The target is [Ribosomal protein bS18]-alanine N-acetyltransferase from Absicoccus; the chain shown may be one domain of it.

Target sequence: MMLVDDKKANVLANFESQCFLDAWTKEQIESEFQNNPFFHAWMTKEGYAFVWEAYEQAELVRIGILPTYRKQGYAHRLLIECMVHAKQAGCETMTLEVRVSNIPAIRLYEMCGFIKSHCSKHHYQDGEDAWIMICEL

Starting binder, a 75-residue minibinder: MSEEKREFLEERIEKAREAFKEFVEKSGDEKIIEKTRKMLEKVVSLYEAILANPEAPLREAVHAYVDYNNAIAAN

Folding the sequences together gives this model.
């Protein structure tokens, strides 16, 4: 797992487009690197993650595994590595947002020690609720 | 609350106010300025609430800060 900078924005946008219908653009990713003081991006051969680290609190904002590598435990490994890095940086908790319908992701997060904290009603533009999940690091 | 956390919170408020001052100086659109001012007020209010009550969660304040910075950068 490698911490990357804005030089990888095009590669990250390509990974995003393979993982999400509402993929972040290269320009959006560049803006995060330039303007979000909490933003960190991680890459492996198999995927990527975006994490915010703000004093004692981290947030997993995005995680994606390229289609050919899915269901092989790579998401679990990448998330654990992000959690280890956040802990080493001084973070005490990590949070995330997940669609209430995304059962496979919720199960992955629970396996990594996340628990449901509360439900954010009408969180997504299509009106779907989100679970806000939290893990102690 | 640790002194380091207090300094972190106070620095975020100061940086947010400085960024707004610079934004106003370069922007000529009064409607965008007023919208961005309301976003700054939300950021300051959330960070001041944490300063007053250390048990208040940091996550909402961080999200508000990111939203505010994105608005500054887009305009």
């Amino acid at each position: 797992m490698m911490l990357v900078d804005d030089k990888k924005a095009n590669v990250l946008a390509n990974f995003e487009s393979q993982c999400f219908l509402d993929a972040w653009t290269k320009e959006q990713i560049e803006s995060e690197f330039q303007n979000n003081p909490f933003f960190h991006a991680w890459m492996t051969k198999e995927g990527y993650a975006f994490v915010w680290e703000a004093y004692e609190q981290a947030e997993l904002v995005r995680i994606g595994i390229l289609p050919t590598y899915r269901k092989q435990g790579y998401a679990h490994r990448l998330l654990i590595e992000c959690m280890v890095h956040a802990k080493q940086a001084g973070c005490e908790t990590m949070t995330l947002e997940v669609r209430v319908s995304n059962i496979p992701a919720i199960r992955l997060y629970e396996m990594c020690g996340f628990i449901k904290s509360h439900c954010s009603k009408h969180h997504y533009q299509d009106g779907e609720d989100a679970w806000i999940m939290i893990c102690e690091l | 609350m640790s002194e380091e956390k207090r300094e972190f919170l106070e620095e975020r408020i100061e940086k947010a106010r400085e960024a707004f001052k610079e934004f106003v100086e370069k922007s000529g659109d009064e409607k965008i300025i007023e919208k961005t001012r309301k976003m700054l007020e939300k950021v300051v209010s959330l960070y001041e609430a944490i300063l007053a009550n250390p048990e208040a969660p940091l996550r909402e304040a961080v999200h508000a800060y990111v939203d505010y910075n994105n608005a500054i950068a887009a305009n």

Every structure and every outcome below was computed rather than measured, so each verdict is a model's judgment, not a laboratory result.

## Mutant 1: N70K

The first substitution replaced N70, in the binder's third helix, with lysine. N70 had made only slight contact with S31 and E32 of the target.

Of the two, the working design and the N70K mutant, the better predicted binder was neither: they ranked about the same. The working design stayed as it was. In the model, K70 formed a salt bridge with the target's E32, and the binder's Y65 came to rest on the target's P37. Meanwhile F8 lost contact with A54, R12 with F38, and R59 with T95. A plausible reading is that the new charge pairing was offset by these losses.

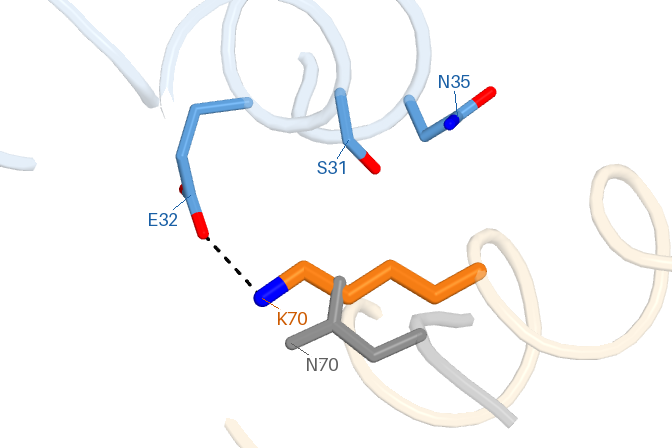
N70K in close-up, with the old side chain in gray, the new one in orange, and the target's S31, E32 and N35 in blue. Only one of the repeated predictions is pictured each time, with dashes for its possible hydrogen bonds; only those that persist from model to model count as bonds in the text.

## Mutant 2: K5E, R12G and A73V

Three substitutions were made together. K5, in the first helix, had paired its charge with the target's E56, lain against Y55, and hydrogen-bonded to Y55 through its backbone. R12, in the same helix, had rested on the target's F38. A73, near the end of the third helix, had touched the target's N35.

Together, K5E, R12G and A73V appeared strongly detrimental to predicted binding, and none was kept. The model gave no trustworthy placement for the mutant, so no new contacts can be described. K5E would put a negative charge where the target already has E56, a likely source of repulsion, but the trial cannot divide the blame among the three.

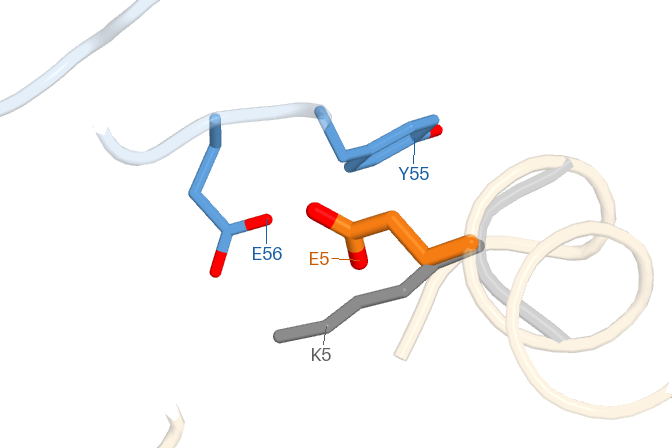
K5E laid onto the earlier design's pose, with the target's Y55 and E56.

## Mutant 3: F8Y

F8 lies in the first helix, where its ring had packed against the target's F38, A54 and Y55. Tyrosine keeps the aromatic ring and adds a hydroxyl group.

With F8Y applied, binding to the target was predicted to be greatly reduced, so F8 stayed. The mutant had no dependable modelled pose, and its contacts are unknown. The likely problem is the hydroxyl: it adds polarity and a little bulk at a spot that had been filled by a purely greasy ring.

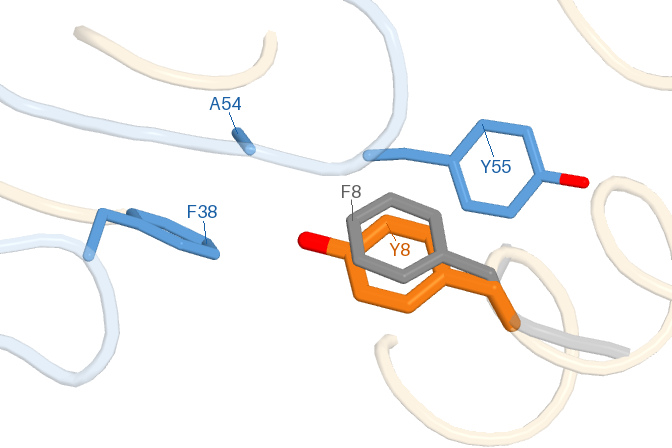
F8Y laid onto the earlier design's pose, with the target's F38, A54 and Y55.

## Mutant 4: R12M

R12 was changed again, this time alone and to methionine. The arginine had lain along the target's F38 without any charged partner there.

R12M, within the binding region of the binder, was predicted to favor binding to the target. The mutant ranked better and became the working design, so M12 was carried forward. M12 still rested on F38, although E4 now made only slight contact with the target's Y55, and F8 no longer reached A54. An uncharged, flexible side chain probably suits an aromatic neighbor better than a charged one with no partner.

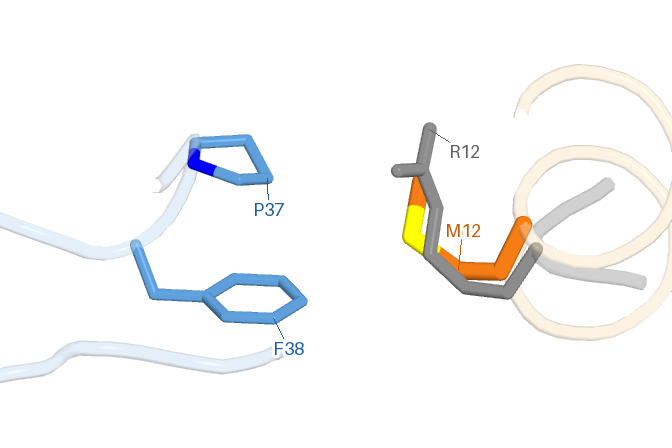
R12M in close-up, with the target's P37 and F38.

## Mutant 5: R59Q

R59 opens the third helix. In the working design it formed salt bridges with two acidic target residues, E59 and E97, and also lay against T95, E97 and I132. Glutamine is polar but carries no charge.

The R59Q mutant's predicted binding to the target fell far below that of the working design, and R59 was retained. No reliable pose emerged for Q59. The simplest inference is charge: glutamine cannot form a salt bridge with either glutamate.

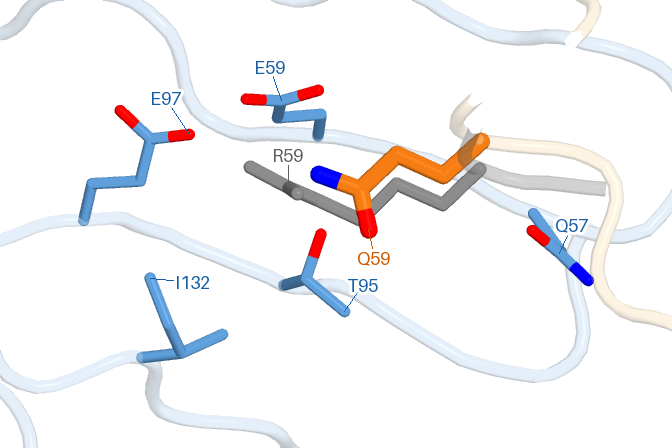
R59Q in close-up, with the target's Q57, E59, T95, E97 and I132.

## Mutant 6: L58M

L58 sits just before R59, at the edge of the interface, where it had made slight contact with the target's A54, Y55 and E56. Methionine is also greasy, but longer and more flexible.

Of the two, the working design and the L58M mutant, the better predicted binder was the working design; the mutant ranked worse, and L58 stayed. M58 did settle against the target's E56, so it gained contact while losing rank. Perhaps a flexible greasy chain gains little from lying beside a charged residue.

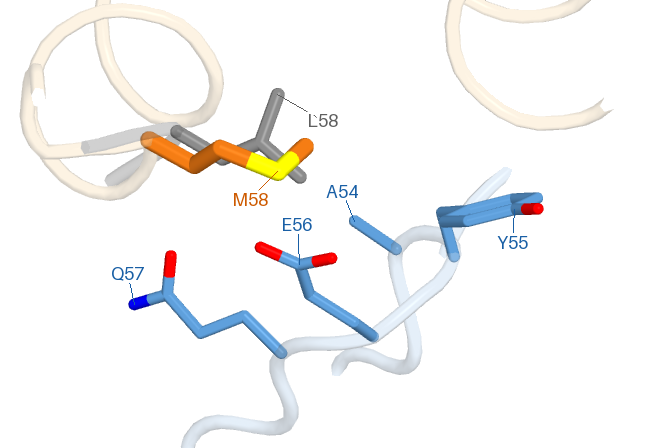
L58M in close-up, with the target's A54, Y55, E56 and Q57.

## Mutant 7: Y47W, L58F and V66T

This mutant joined three substitutions. Y47, in the second helix, had only brushed the target's F38. L58 had its slight contacts with A54, Y55 and E56. V66, in the third helix, had packed against the target's N36, F38 and W52.

The combination of Y47W, L58F and V66T appeared severely detrimental to predicted binding, and the working design kept all three original residues. The modelled pose could not be trusted, so new contacts cannot be read. V66T does place a polar hydroxyl beside F38 and W52, which may have hurt, but the two larger aromatic residues were changed at the same time and no single cause can be isolated.

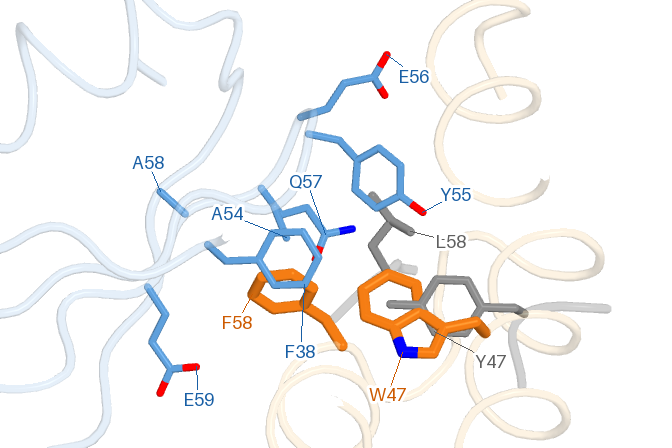
L58F and Y47W in close-up, with the target's F38, A54, Y55, E56, Q57, A58 and E59.

## Mutant 8: A73E

A73, near the end of the third helix, was now changed alone. The small alanine had just touched the target's S31 and N35.

With A73E applied, binding to the target was predicted to be greatly reduced, and A73 stayed. E73 had no dependable placement. Glutamate is both larger and negatively charged, and a position that holds alanine so close to the target may have little room for it.

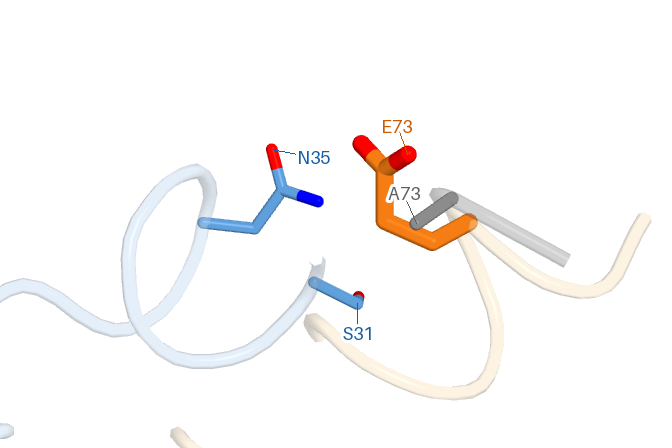
A73E in close-up, with the target's S31 and N35.

## Mutant 9: K5I

K5 was tested alone, with isoleucine in its place. The lysine still had its salt bridge to the target's E56, its packing against Y55, and its backbone hydrogen bond to Y55.

K5I, within the binding region of the binder, was predicted to disfavor binding to the target strongly, and K5 was kept. The model offered no confident arrangement for I5. Isoleucine can pack but carries no charge, so the likely loss is the pairing with E56.

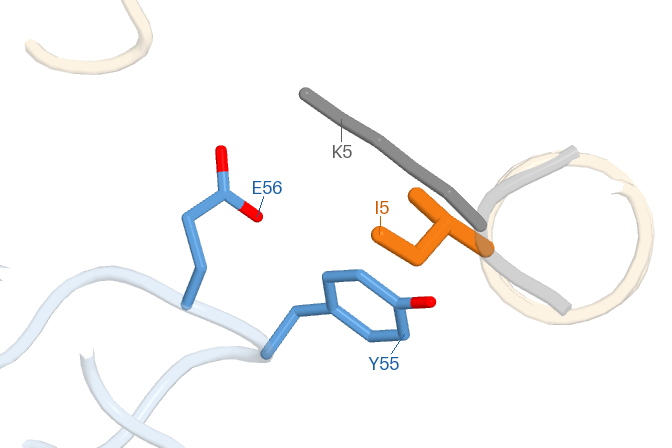
K5I laid onto the earlier design's pose, with the target's Y55 and E56.

## Mutant 10: R59I

Position 59 returned, with a greasy isoleucine replacing the arginine that bridged to the target's E59 and E97.

The R59I mutant's predicted binding to the target underperformed the working design, and R59 remained. This time the pose could be read, and the binder had shifted. I59 packed against the target's Q57 and E59 and hydrogen-bonded to Q57 through its backbone, while L58 moved onto A54 and Y55. In exchange, S2 and K5 lost their hydrogen bonds to Y55, and M12 left F38. The new packing evidently did not make up for the lost charge pairs and the contacts that went with them.

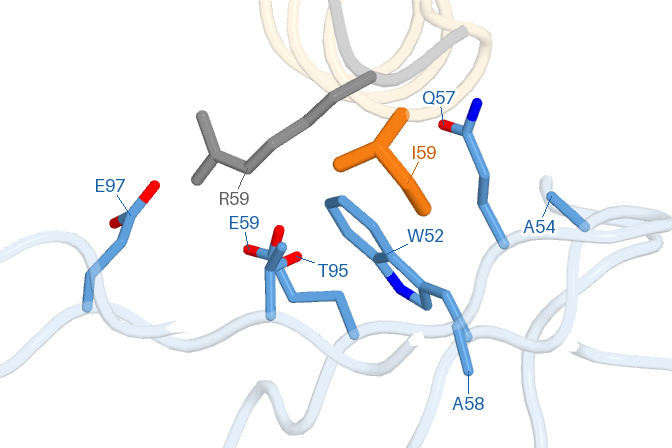
R59I in close-up, with the target's W52, A54, Q57, A58, E59, T95 and E97.

## Mutant 11: E4L

E4, near the start of the first helix, had made slight contact with the target's Y55. Leucine replaced its negative charge with a greasy side chain.

Of the two, the working design and the E4L mutant, the better predicted binder was the working design, by a large margin; E4 stayed. L4 touched Y55 as lightly as E4 had, so the contacts do not explain the size of the drop. One possibility is that a greasy residue is poorly suited to a spot where the target covers so little of it.

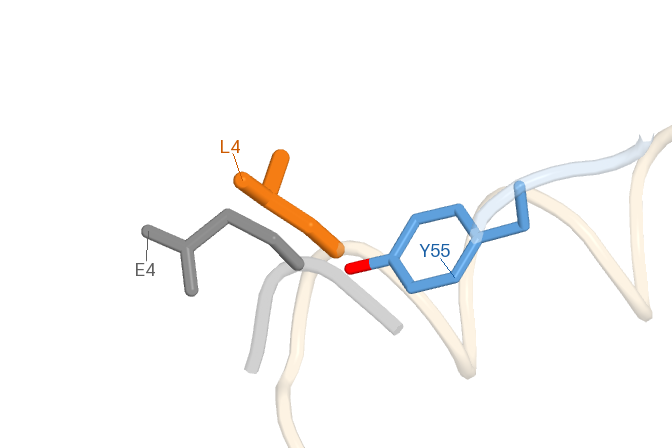
E4L in close-up, with the target's Y55.

## Mutant 12: K5V, R59S and H63F

Three positions changed at once. K5 and R59 had supplied the salt bridges described above, to E56 and to E59 and E97 of the target. H63, one turn along the third helix from R59, had packed against the target's W52 and hydrogen-bonded to E59.

Together, K5V, R59S and H63F appeared highly detrimental to predicted binding, and all three were dropped. No trustworthy pose was available. The set removed both positively charged anchors and also a hydrogen-bonding side chain, which may account for the fall, though H63F's own share cannot be separated.

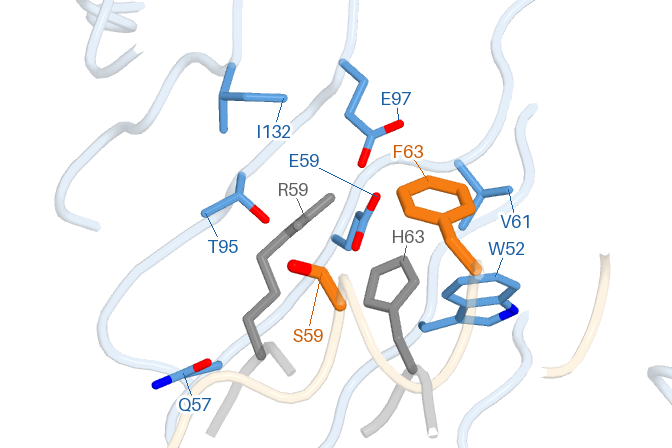
R59S and H63F in close-up, with the target's W52, Q57, E59, V61, T95, E97 and I132.

## Mutant 13: V62L

V62, in the third helix, had packed against F38, W52 and A54 of the target. Leucine is equally greasy but slightly larger.

With V62L applied, binding to the target was predicted to be greatly reduced, and V62 was kept. L62 had no dependable placement. Since polarity hardly changed, size and shape are the likely issue: the space among these three target residues may be too snug for the extra carbon.

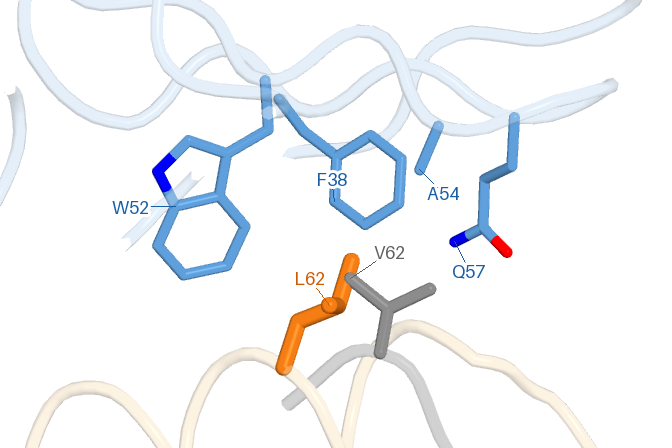
V62L in close-up, with the target's F38, W52, A54 and Q57.

## Mutant 14: A73G

A73 was next trimmed to glycine, removing the methyl group that had just touched the target's S31 and N35.

A73G, within the binding region of the binder, was predicted to disfavor binding to the target strongly, and alanine stayed. G73 kept no steady contact with the target, while R59 gained a backbone hydrogen bond to the target's Q57. Losing so slight a contact hardly explains so large a drop; glycine's tendency to loosen helices may contribute.

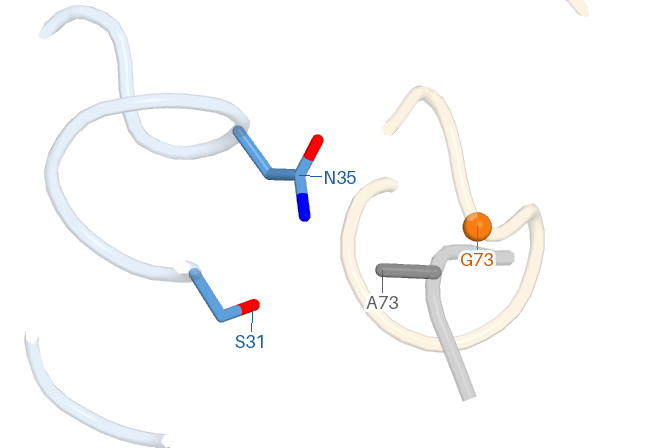
A73G in close-up, with the target's S31 and N35.

## Mutant 15: E4K, S27Q and N70K

This mutant combined three substitutions. E4 had brushed the target's Y55, S27 lay in a loop with no steady contact with the target, and N70 had only slight contact with S31 and E32.

The triple mutant's predicted binding to the target outperformed the working design. It became the new working design, carrying K4, Q27 and K70 forward alongside M12. K70 formed a salt bridge with the target's E32, K4 still touched Y55 lightly, and Q27 stayed clear of the target; R59 lost its contact with T95. The new charge pair is the clearest gain, but N70K alone had made little difference in the starting design, so the credit belongs to the set.

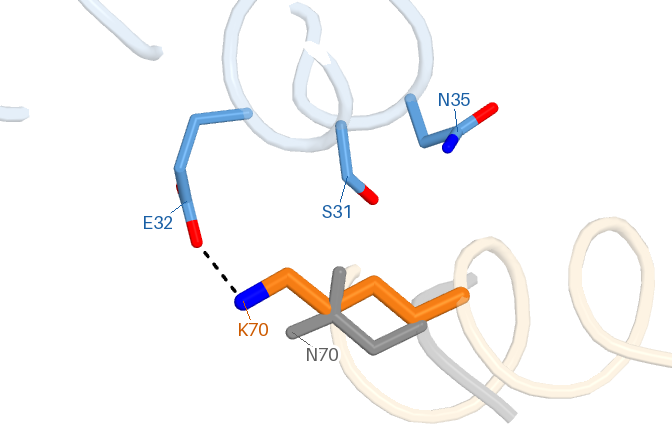
N70K in close-up, with the target's S31, E32 and N35.

## Mutant 16: L58E

L58 now rested on the target's Q57. Glutamate replaced its greasy side chain with a negative charge.

Of the two, the working design and the L58E mutant, the better predicted binder was the working design, by far, so L58 stayed. E58 sat close to the target's E56, where two like charges would be expected to repel. Added packing by R59 on E97 and by H63 on E59 did not rescue the mutant, and N69 lost its packing on N35.

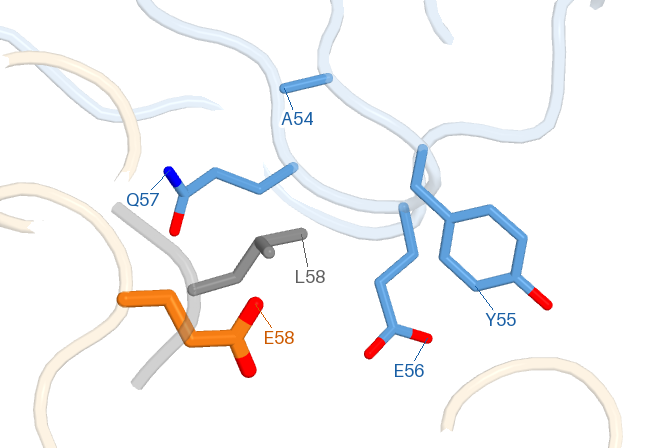
L58E in close-up, with the target's A54, Y55, E56 and Q57.

## Mutant 17: L58Q

Glutamine was tried at the same position, giving a polar side chain without the charge. The leucine it replaced had rested on the target's Q57.

L58Q appeared strongly detrimental to predicted binding, and leucine was kept once more. Yet Q58 still packed against Q57 and added a hydrogen bond to the backbone of the target's A54. The visible contacts therefore do not explain the result; the cost of burying a polar group may have outweighed the new bond.

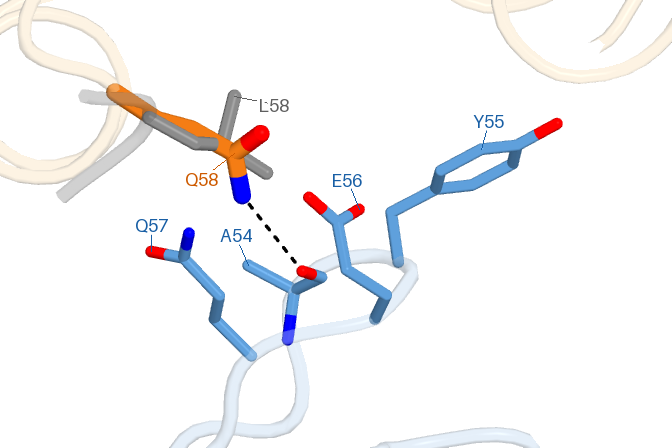
L58Q in close-up, with the target's A54, Y55, E56 and Q57.

## Mutant 18: K70A

K70, carried forward in the triple mutant, was cut back to alanine. The lysine had been paired with the target's E32.

With K70A applied, binding to the target was predicted to be greatly reduced, and K70 stayed. A70 made no steady contact with the target, and the salt bridge was gone. Its loss is the likely reason, which suggests that the lysine mattered in this design even though adding it to the starting design had changed little.

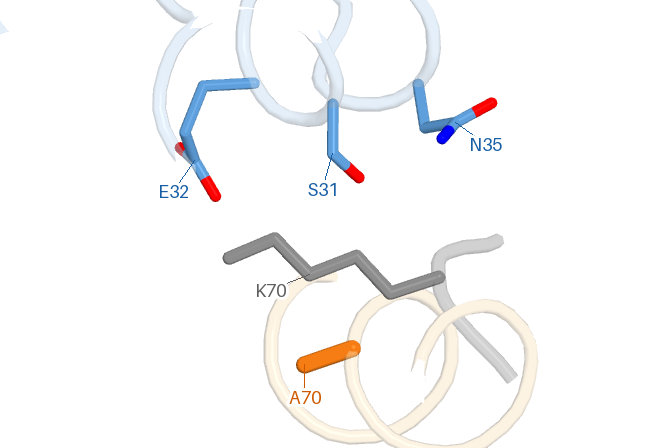
K70A in close-up, with the target's S31, E32 and N35.

## Mutant 19: Y47F

Y47, in the second helix, no longer had any steady contact with the target. Phenylalanine keeps the ring and removes the hydroxyl.

Y47F was predicted to favor binding to the target: the mutant ranked better and became the working design, with F47 carried forward. F47 did not touch the target either, and L58 lost its packing on Q57, so the contacts do not explain the gain. A less polar ring may suit the binder's own packing.

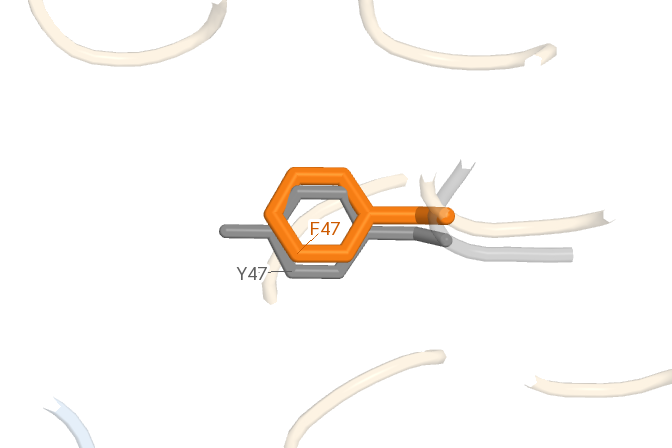
Y47F in close-up, with no target residue close enough to be drawn.

## The final design

The last working design was the overall best, predicted to be far better than the start. It carried E4K, R12M, S27Q, Y47F and N70K.

Final binder: MSEKKREFLEEMIEKAREAFKEFVEKQGDEKIIEKTRKMLEKVVSLFEAILANPEAPLREAVHAYVDYNKAIAAN

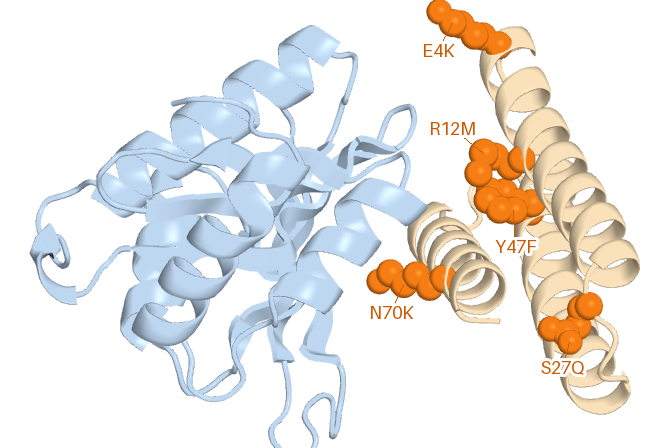
The whole final complex, with the target in pale blue, the binder in pale orange, and the side chains that differ from the start as orange spheres.

## What this target wants from a binder

The predictions favor a greasy center ringed by positive charge. At the center, F8, M12, V62 and V66 pack around the target's F38, with V62 and V66 also reaching W52. Position 8 favored phenylalanine over tyrosine, position 12 favored methionine over arginine, and position 62 favored valine over leucine. V66 probably belongs with them, though it was changed only in company.

Around that center, the target offers acidic residues, and the predictions favor a basic side chain facing each: K5 toward E56, R59 toward E59 and E97, and K70 toward E32. Neutral replacements tested alone at these positions ranked worse, usually by a wide margin. The case for K70 depends on context, since adding it to the starting design changed little. H63, which packs on W52 and hydrogen-bonds to E59, also looks worth keeping, but it was never tested alone.

At the edges, the predictions favor leucine at 58 over methionine, glutamine or glutamate, and alanine at 73 over glycine or glutamate. Position 4 tolerated lysine within a successful set but not leucine alone.

What to avoid, then, is negative charge near E56, polar groups added to the greasy center, and extra bulk where the fit is already close. Contacts alone are an incomplete guide: L58Q gained a hydrogen bond and fell far behind, while Y47F improved the prediction without touching the target.